# Side-chain changes in an antibody Fv against elongation factor P

The target is elongation factor P from Sphingomonadales: MRKLIALIAVLAASAPAHGLNGGMLKTMPHGRYECALPGDATGPAWTSVPDESFVLSGASSYRSEAGHGTYILKGRNFTFTRGPFKGRNFRRTGNAELQSIEPEGSLGRMICIRVSSTH

The starting Fv, numbered sequentially along each chain, is: VH: QVQLQQSGPRLVRPSQTLSLTCAISGDSIDKEFSFWSWIRQSPSRGLEWLGRTYYADEWQDDYAVSVKSRITVNPDTSRNQFTLQLNSVTPEDTALYYCARYQDTDDSYGWNFDYWGQGTLVTVSS VL: QSALTQPASVSGSPGQSITISCTGTSSDAEYLDNASWYQQHPDKAPKVLLYEVSKRPSGVSSRFSGSKSGNTASLTISGLQAEDQADYHCSSLAPPLQLVFGGGTKLTVL

Folding the sequences together gives this model.
Amino acid sequence: MRKLIALIAVLAASAPAHGLNGGMLKTMPHGRYECALPGDATGPAWTSVPDESFVLSGASSYRSEAGHGTYILKGRNFTFTRGPFKGRNFRRTGNAELQSIEPEGSLGRMICIRVSSTH
Amino acid sequence: QVQLQQSGPRLVRPSQTLSLTCAISGDSIDKEFSFWSWIRQSPSRGLEWLGRTYYADEWQDDYAVSVKSRITVNPDTSRNQFTLQLNSVTPEDTALYYCARYQDTDDSYGWNFDYWGQGTLVTVSS
Amino acid sequence: QSALTQPASVSGSPGQSITISCTGTSSDAEYLDNASWYQQHPDKAPKVLLYEVSKRPSGVSSRFSGSKSGNTASLTISGLQAEDQADYHCSSLAPPLQLVFGGGTKLTVL
């Protein structure tokens, strides 16, 4: 509801209040995104987090092993809006790269990158 | 237009720290979606990616598994440059070292290095 | 041992077409969607020829083309010229979140 309202507000071209930071609504490149956390200094550089992986498709849809849903990308702020990942937030750090955002708003340690475009 | 100029010593003793600098002209090190990397080429074989640094609200870094315990890549915004530090070197670290950039823009989704430094051959020997 | 495999050398005559392969394991097939190719002349830094399998940066000749089938990416050089004599490197992502290069291919123009 709230994110659909934000989408509607942007489409209405009259939602300037409180700054819709990051500009227009966009989509991420389609494909499969793999996520990983930094490893310890003595272990692997990254530890895969396969439960966080997802495929982006359609206008703003995703699927994962846990189910499917939607997302919204506003500027550099990516949010899963429906489905098993609902409420997870990311910062767009590259055209096809995301970094997790902790519930309190700080950058997290998890990075997701597009590893395949053929989905 | 974009140029990467490398500097640093060419001979390093085993167990010491290898330190190289890459100075950037024609671009800003904190430019959005620009990624600054170190890549080396061993005398006997191909290229090896070592790590990257980039700005995304904060400075971020990612390192190759083979060197993660020994490497640091540091940005310096005031001088528009970044450094490689590789600790505890051995003769196996003898290589031609490059710095390189790639940009992840709307026209590019891959890790392609469009600008490279001139290379610095570093020898690790007693 | 997850390095990309390239032939050590290939050769061709001026005007011919040649193809250089870059092969990962079967588990690398989708990661090769990010495959890139670099040309390196002696004593020079590498120069990017292709990215995302087949995309050419501005200023790179259309004689260079790329394709992918399964776990193999390919660079094709058509209308071979003497200045094409160089080393050629492929690269791609390797899980998790690493970038790897092939061993390189020396192209000789006869």
């Amino acid at each position: 509801m709230r994110k659909l309202i934000a989408l509607i507000a942007v489409l209405a071209a009259s939602a300037p209040a409180h700054g819709l930071n990051g500009g227009m609504l966009k989509t991420m490149p389609h494909g499969r995104y793999e996520c990983a956390l930094p490893g310890d200094a003595t272990g692997p550089a990254w530890t895969s987090v396969p439960d966080e992986s997802f495929v982006l498709s359609g206008a703003s849809s995703y699927r994962s092993e846990a189910g499917h849903g939607t997302y919204i990308l506003k500027g550099r702020n990516f949010t899963f809006t429906r489905g098993p990942f609902k409420g997870r937030n990311f910062r767009r750090t590259g055209n096809a790269e995301l970094q997790s955002i902790e519930p309190e708003g700080s950058l997290g340690r998890m990075i997701c990158i597009r590893v395949s475009s053929t989905h | 237009q974009v140029q990467l100029q490398q500097s640093g010593p060419r001979l390093v003793r085993p167990s010491q720290t290898l330190s190289l600098t890459c100075a950037i002209s024609g671009d800003s090190i904190d430019k959005e979606f620009s990624f600054w990397s170190w890549i080396r080429q061993s005398p006997s074989r191909g290229l090896e990616w070592l790590g990257r640094t980039y700005y995304a609200d904060e400075w971020q870094d990612d390192y190759a598994v083979s060197v993660k315990s020994r490497i640091t890549v540091n940005p310096d915004t005031s001088r528009n440059q970044f450094t490689l530090q590789l600790n505890s070197v051995t003769p196996e670290d003898t290589a031609l070292y490059y710095c390189a950039r790639y940009q992840d823009t709307d026209d590019s989704y891959g890790w392609n290095f469009d600008y490279w430094g001139q290379g610095t051959l570093v020898t690790v020997s007693s | 041992q997850s390095a990309l495999t390239q032939p050590a050398s290939v050769s061709g005559s001026p005007g011919q077409s040649i193809t250089i392969s870059c092969t990962g394991t079967s588990s690398d097939a989708e990661y090769l969607d990010n495959a890139s190719w670099y040309q390196q002349h002696p004593d020079k830094a590498p120069k990017v020829l292709l990215y995302e399998v087949s995309k050419r940066p501005s200023g790179v000749s259309s004689r260079f083309s790329g394709s992918k089938s399964g776990n193999t990416a390919s660079l094709t050089i058509s209308g071979l010229q003497a200045e094409d004599q160089a080393d050629y490197h492929c690269s791609s992502l390797a899980p998790p979140l690493q970038l790897v290069f092939g061993g390189g291919t020396k192209l000789t123009v006869l």

All structures and effects described here come from computational prediction of the interface, not from measurement.

## Light p.Pro95Arg/p.Pro96Gly

The first candidate replaces adjacent CDR-L3 prolines: light Pro95 grazes target Glu34, and Pro96 rests on target Trp46. The pair is predicted to stabilize the complex and becomes the running best. Arg95 still only grazes Glu34, but the Gly96 backbone hydrogen-bonds to it, and light Leu97 moves from Trp46 onto Glu34. Removing the rigid rings may let the loop settle differently.

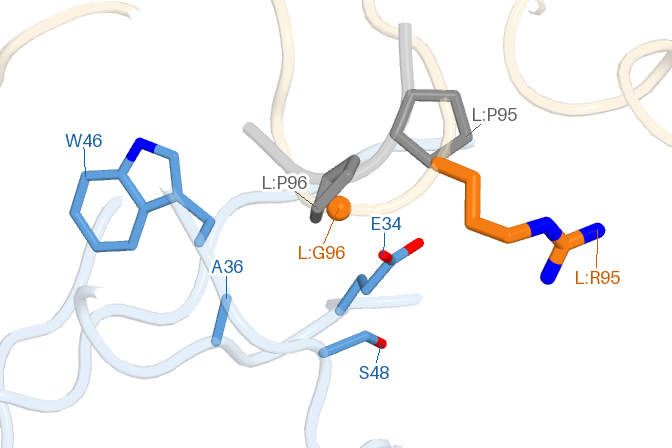
Light p.Pro95Arg/p.Pro96Gly near target Glu34, Ala36, Trp46 and Ser48, with old side chains gray, new ones orange and target residues blue. These views use one predicted model apiece and draw its polar contacts as dashes; the text goes by what most predictions agree on, which may be fewer bonds.

## Heavy p.Tyr54Ser / light p.Arg95Lys

Heavy Tyr54, in CDR-H2, brushes target Thr93 and Gln99, while light Arg95 brushes target Glu34. With serine and lysine in their places, predicted stability is essentially unchanged, and the running best stands. Neither new residue holds a lasting contact and the pose shifts, suggesting that the old side chains contribute little at this stage.

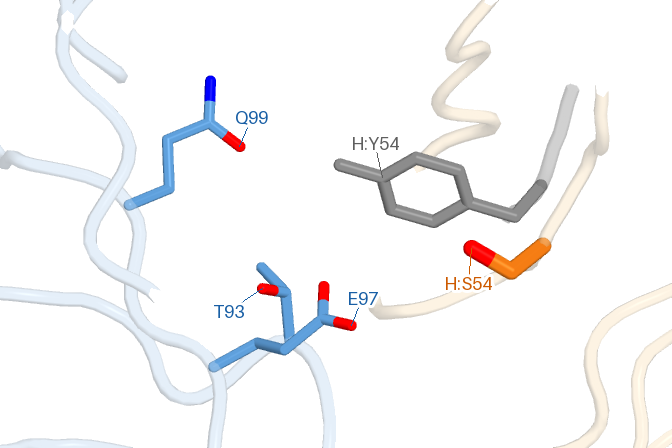
Heavy p.Tyr54Ser with target Thr93, Glu97 and Gln99.

## Heavy p.Asp57Glu / light p.Gly96Lys

Heavy Asp57, in CDR-H2, forms a salt bridge with target Arg91, and light Gly96 bonds through its backbone to target Glu34. Enlarging both is predicted to destabilize the complex, so neither change is kept. Glu57 retains the bridge, whereas Lys96 loses the backbone bond, which makes the light-chain change the likelier cause.

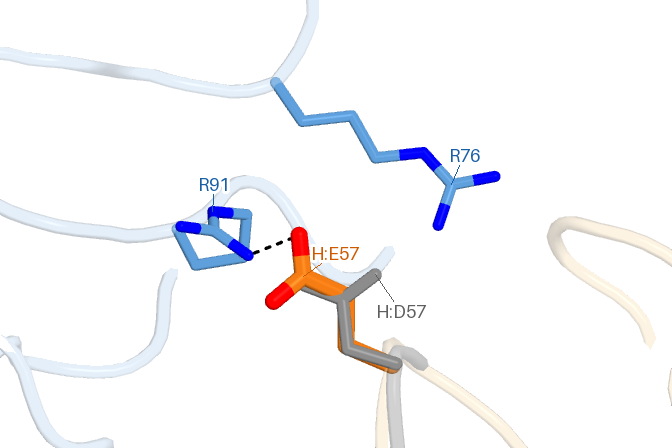
Heavy p.Asp57Glu beside target Arg76 and Arg91.

## Heavy p.Glu32Asp/p.Phe35Leu

In CDR-H1, heavy Glu32 forms a salt bridge with target Arg76, and Phe35 lightly touches target Thr93 and Glu97. The smaller replacements are predicted to destabilize the complex greatly and are dropped. The candidate cannot be placed reliably on the target. Aspartate may fall short of Arg76, or the aromatic ring may be needed to support the loops.

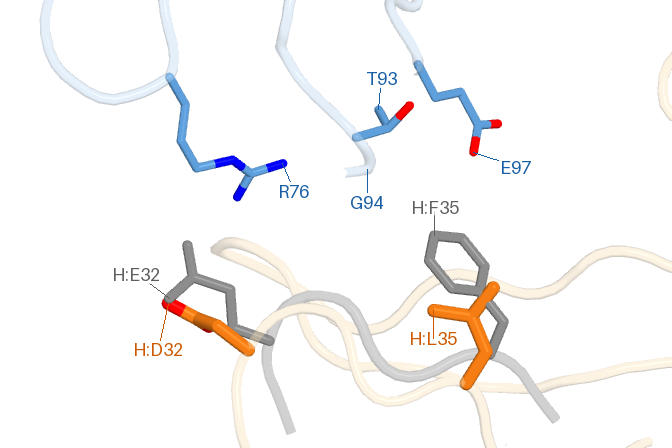
Heavy p.Glu32Asp/p.Phe35Leu with target Arg76, Thr93, Gly94 and Glu97.

## Heavy p.Glu58Arg / light p.Gly96Asn

Heavy Glu58, in CDR-H2, just reaches target Leu107, and light Gly96 has its backbone bond to target Glu34. Together the changes are predicted neither to stabilize nor to destabilize the complex, leaving the running best in place. Arg58 lies against Leu107, and Asn96 keeps the Glu34 bond while adding one to the target Ser48 backbone. Heavy Trp111 leaves target Ile113, perhaps offsetting these gains.

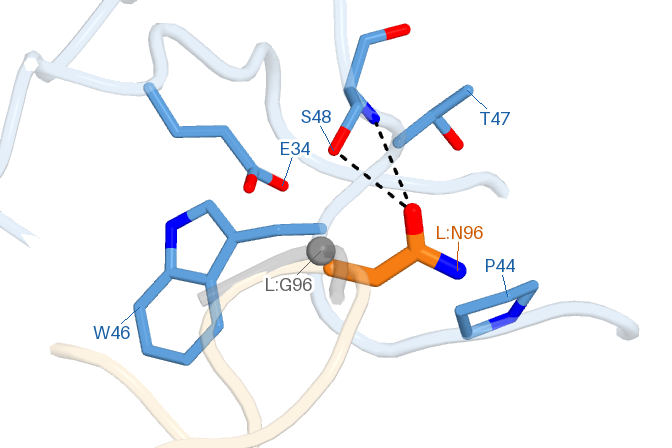
Light p.Gly96Asn among target Glu34, Trp46, Thr47 and Ser48.

## Heavy p.Arg52Leu/p.Asp104Gly

Heavy Arg52, in CDR-H2, forms a salt bridge with target Glu97. Heavy Asp104, in CDR-H3, hydrogen-bonds to the backbone of target Asn95 and Ala96, though it sits near the like charge of Glu97. Removing both charges is predicted to destabilize the complex severely, and the candidate is discarded. No dependable pose emerges, but the loss of polar anchors probably outweighs any relief of repulsion.

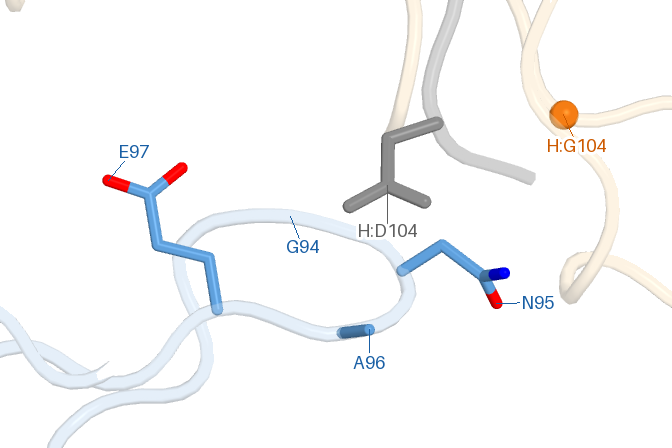
Heavy p.Asp104Gly alongside target Gly94, Asn95, Ala96 and Glu97.

## Light p.Leu32Arg

Light Leu32, in CDR-L1, makes no persistent contact with the target. Arginine here is predicted to destabilize the complex greatly and is not retained. The placement of the Fv becomes uncertain, and direct contacts offer no explanation. Leucine may tuck inward to shape the loop, in an environment that would tolerate a charge poorly.

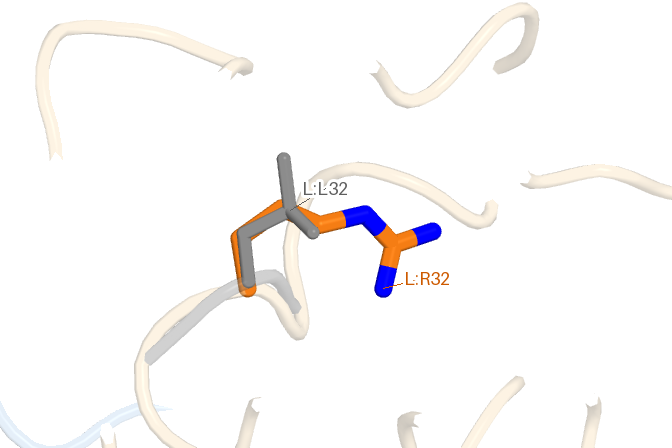
Light p.Leu32Arg laid onto the running best's pose, with no target residue near enough to draw.

## Heavy p.Tyr102Arg / light p.Leu97Pro

Heavy Tyr102, in CDR-H3, skims target Glu97, while light Leu97, in CDR-L3, sits against target Glu34, Ala36, Ile111 and Ile113. This candidate is predicted to stabilize the complex, and both changes enter the running best. Arg102 forms a salt bridge with Glu97, which also gains a hydrogen bond from heavy Trp111. Pro97 only brushes target Ala36, Pro38 and Ile113. The new charge pair is a plausible cause, although the changes are not tested separately.

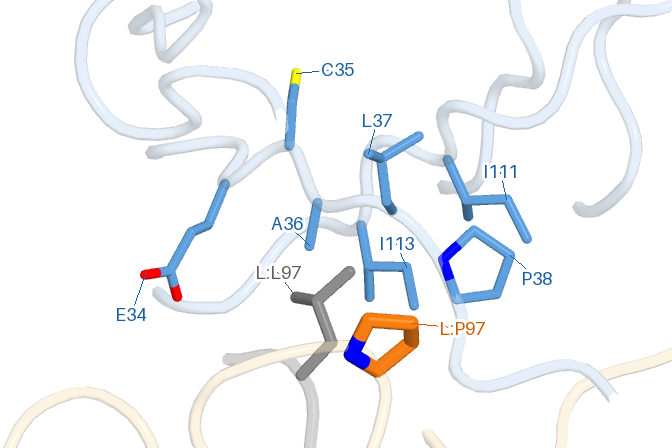
Light p.Leu97Pro with target Glu34, Ala36, Pro38, Ile111 and Ile113.

## Light p.Glu30Gln/p.Asn34Trp

In CDR-L1, light Glu30 forms a salt bridge with target Arg32 and touches target Ser116, while Asn34 bonds to the target Val115 backbone. Changing both is predicted to destabilize the complex, and the running best is retained. Trp34 contacts target Arg114 and Val115 and bonds to their backbone, but Gln30 loses the bridge and light Asp33 no longer lies against Ser116. The lost charge or the bulky indole could be responsible.

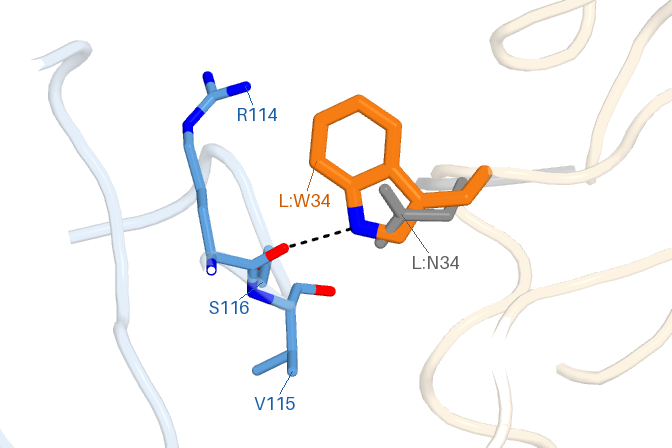
Light p.Asn34Trp beside target Arg114, Val115 and Ser116.

## Heavy p.Arg52Asp/p.Asp104Asn

Heavy Arg52 still pairs with target Glu97, and heavy Asp104 bonds to the target Asn95 backbone. Reversing the first charge and neutralizing the second is predicted to destabilize the complex severely, so the pair is rejected. No trustworthy pose is available. Asp52 would be expected to repel Glu97, but Asp104 has again changed alongside Arg52, so their roles remain entangled.

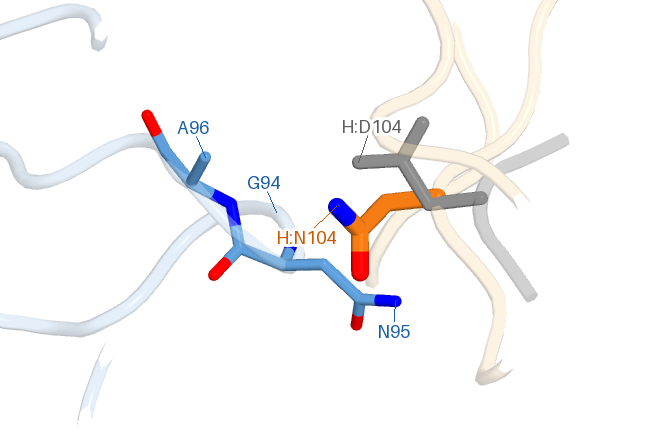
Heavy p.Asp104Asn laid onto the running best's pose, near target Gly94, Asn95 and Ala96.

## Heavy p.Ser108Leu / light p.Pro97Glu

Heavy Ser108, in CDR-H3, bonds through its backbone to target Asn95, and light Pro97 grazes target Ala36, Pro38 and Ile113. The candidate, predicted to destabilize the complex, is set aside. Leu108 merely brushes Asn95, and Glu97 on the light chain finds no stable partner. A carboxylate probably suits this nonpolar patch poorly, and the lost hydrogen bond may add to the cost.

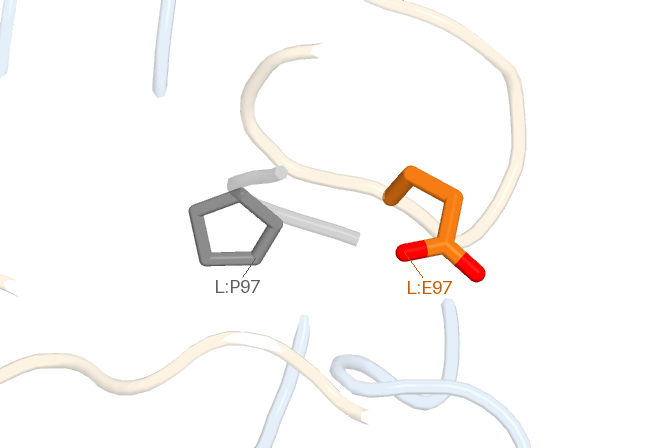
Light p.Pro97Glu, with the earlier binder laid onto the new pose and no target residue near enough to draw.

## Heavy p.Glu58Arg

Heavy Glu58, still in marginal contact with target Leu107, now changes alone. Arginine is predicted to stabilize the complex and is carried forward. Both Arg58 and heavy Asp57 settle against Leu107, so the long aliphatic stem of arginine may suit the leucine. Its earlier neutral result could reflect the accompanying light Asn96 or the different background.

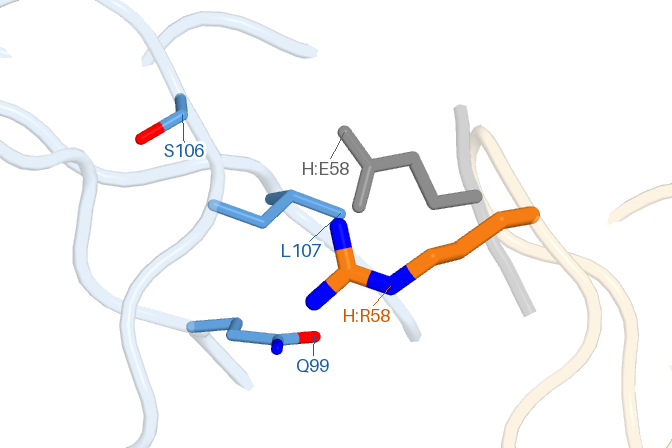
Heavy p.Glu58Arg with target Gln99, Ser106 and Leu107.

## Heavy p.Phe35Gly / light p.Asp28Gln

Heavy Phe35 lightly touches target Thr93, Gly94 and Glu97, whereas light Asp28, in CDR-L1, has no regular target partner. These changes are predicted to destabilize the complex greatly and go no further. Neither new residue engages the target, and heavy Asp104 and Tyr109 lose hold of target Asn95. The phenyl ring may brace CDR-H3, which would also fit the leucine result, though neither candidate isolates it.

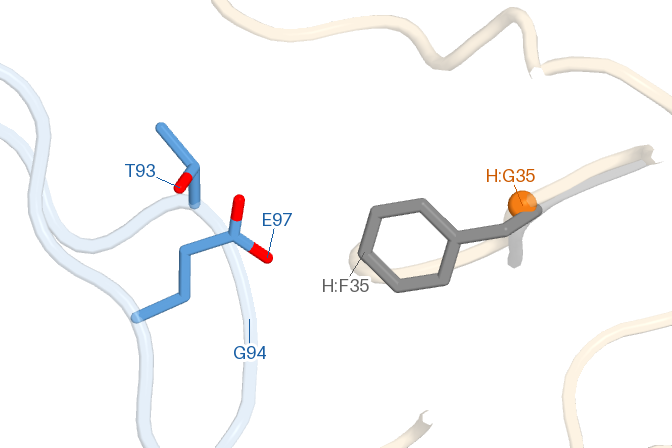
Heavy p.Phe35Gly near target Thr93, Gly94 and Glu97.

## Heavy p.Asp57Arg / light p.Glu30Leu

Heavy Asp57 forms salt bridges with target Arg76 and Arg91, as light Glu30 does with target Arg32. Replacing both acids is predicted to leave the complex about as stable, and the running best stays. Leu30 disengages, while Arg57 lies along target Arg91 and Leu107 and bonds to the target Gly105 backbone. Heavy Glu32 picks up a bridge to Arg91, which may help compensate.

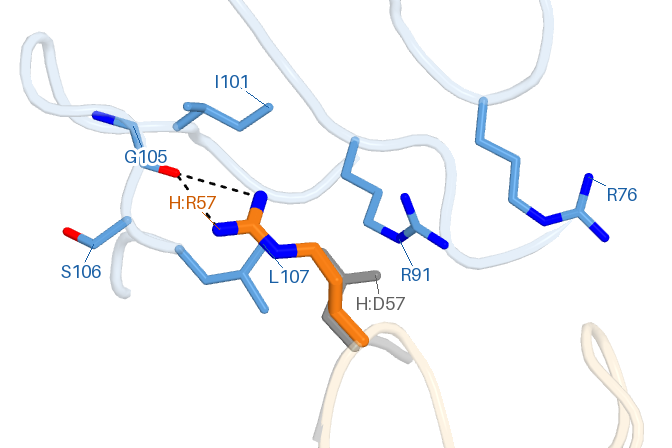
Heavy p.Asp57Arg among target Arg76, Arg91, Gly105 and Leu107.

## Light p.Pro97Ile

Light Pro97 now rests on target Trp46 and Ile113. Isoleucine is predicted to destabilize the complex, so proline remains. Ile97 keeps those contacts and adds target Ile111, but light Glu30 and Leu93 slip off target Val115. Proline may therefore set a loop shape that matters more than extra hydrophobic surface.

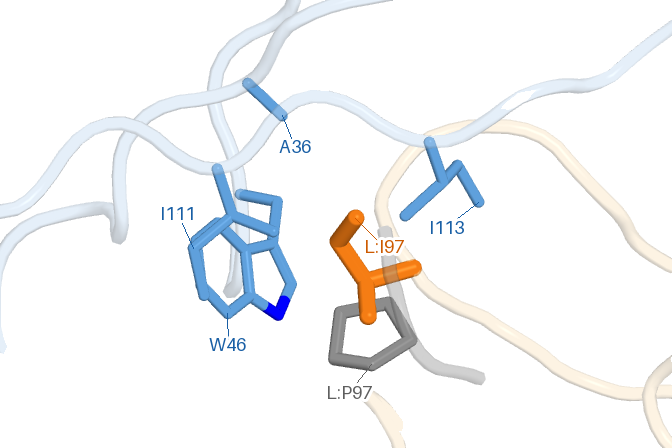
Light p.Pro97Ile with target Ala36, Trp46, Ile111 and Ile113.

## Heavy p.Glu58Arg/p.Tyr102Arg with light p.Pro95Arg/p.Pro96Gly/p.Leu97Pro

The overall best design combines these changes: VH: QVQLQQSGPRLVRPSQTLSLTCAISGDSIDKEFSFWSWIRQSPSRGLEWLGRTYYADRWQDDYAVSVKSRITVNPDTSRNQFTLQLNSVTPEDTALYYCARRQDTDDSYGWNFDYWGQGTLVTVSS VL: QSALTQPASVSGSPGQSITISCTGTSSDAEYLDNASWYQQHPDKAPKVLLYEVSKRPSGVSSRFSGSKSGNTASLTISGLQAEDQADYHCSSLARGPQLVFGGGTKLTVL

Together they are predicted to stabilize the complex greatly relative to the start, and the interface is modelled with confidence. Light Arg95, initially marginal, here forms a salt bridge with target Glu34 and lies against target Ala36, Trp46, Thr47 and Ser48.

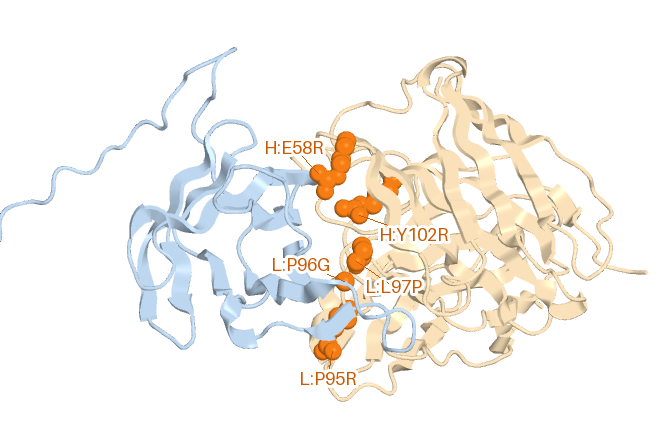
The whole final complex, with the target pale blue, the binder pale orange and side chains that differ from the start as orange spheres.

The predictions favor arginines facing the target's acids: heavy Arg52 and Arg102 at Glu97, and light Arg95 at Glu34. They also favor a long side chain, heavy Arg58, against target Leu107, and a CDR-L3 in which Gly96 precedes Pro97 at target Trp46 and Ile113. The favored design keeps acidic heavy Glu32 opposite target Arg76 and surrounds target Asn95 with aromatic heavy Phe33 and Tyr109 and hydrogen-bonding Asp104 and Thr105. Light Tyr31, Asp33 and Asn34 supply packing and hydrogen bonds along target Val115 to Ser117.

The predictions disfavor arginine at light 32 and isoleucine at light 97. From paired changes, they also caution against shrinking heavy Phe35, replacing heavy Arg52 and Asp104 together, and placing lysine at light 96, glutamate at light 97 or tryptophan at light 34. The salt bridges of heavy Asp57 and light Glu30 appear replaceable, whereas light Leu32 and probably heavy Phe35 are best preserved, despite making little or no contact with the target.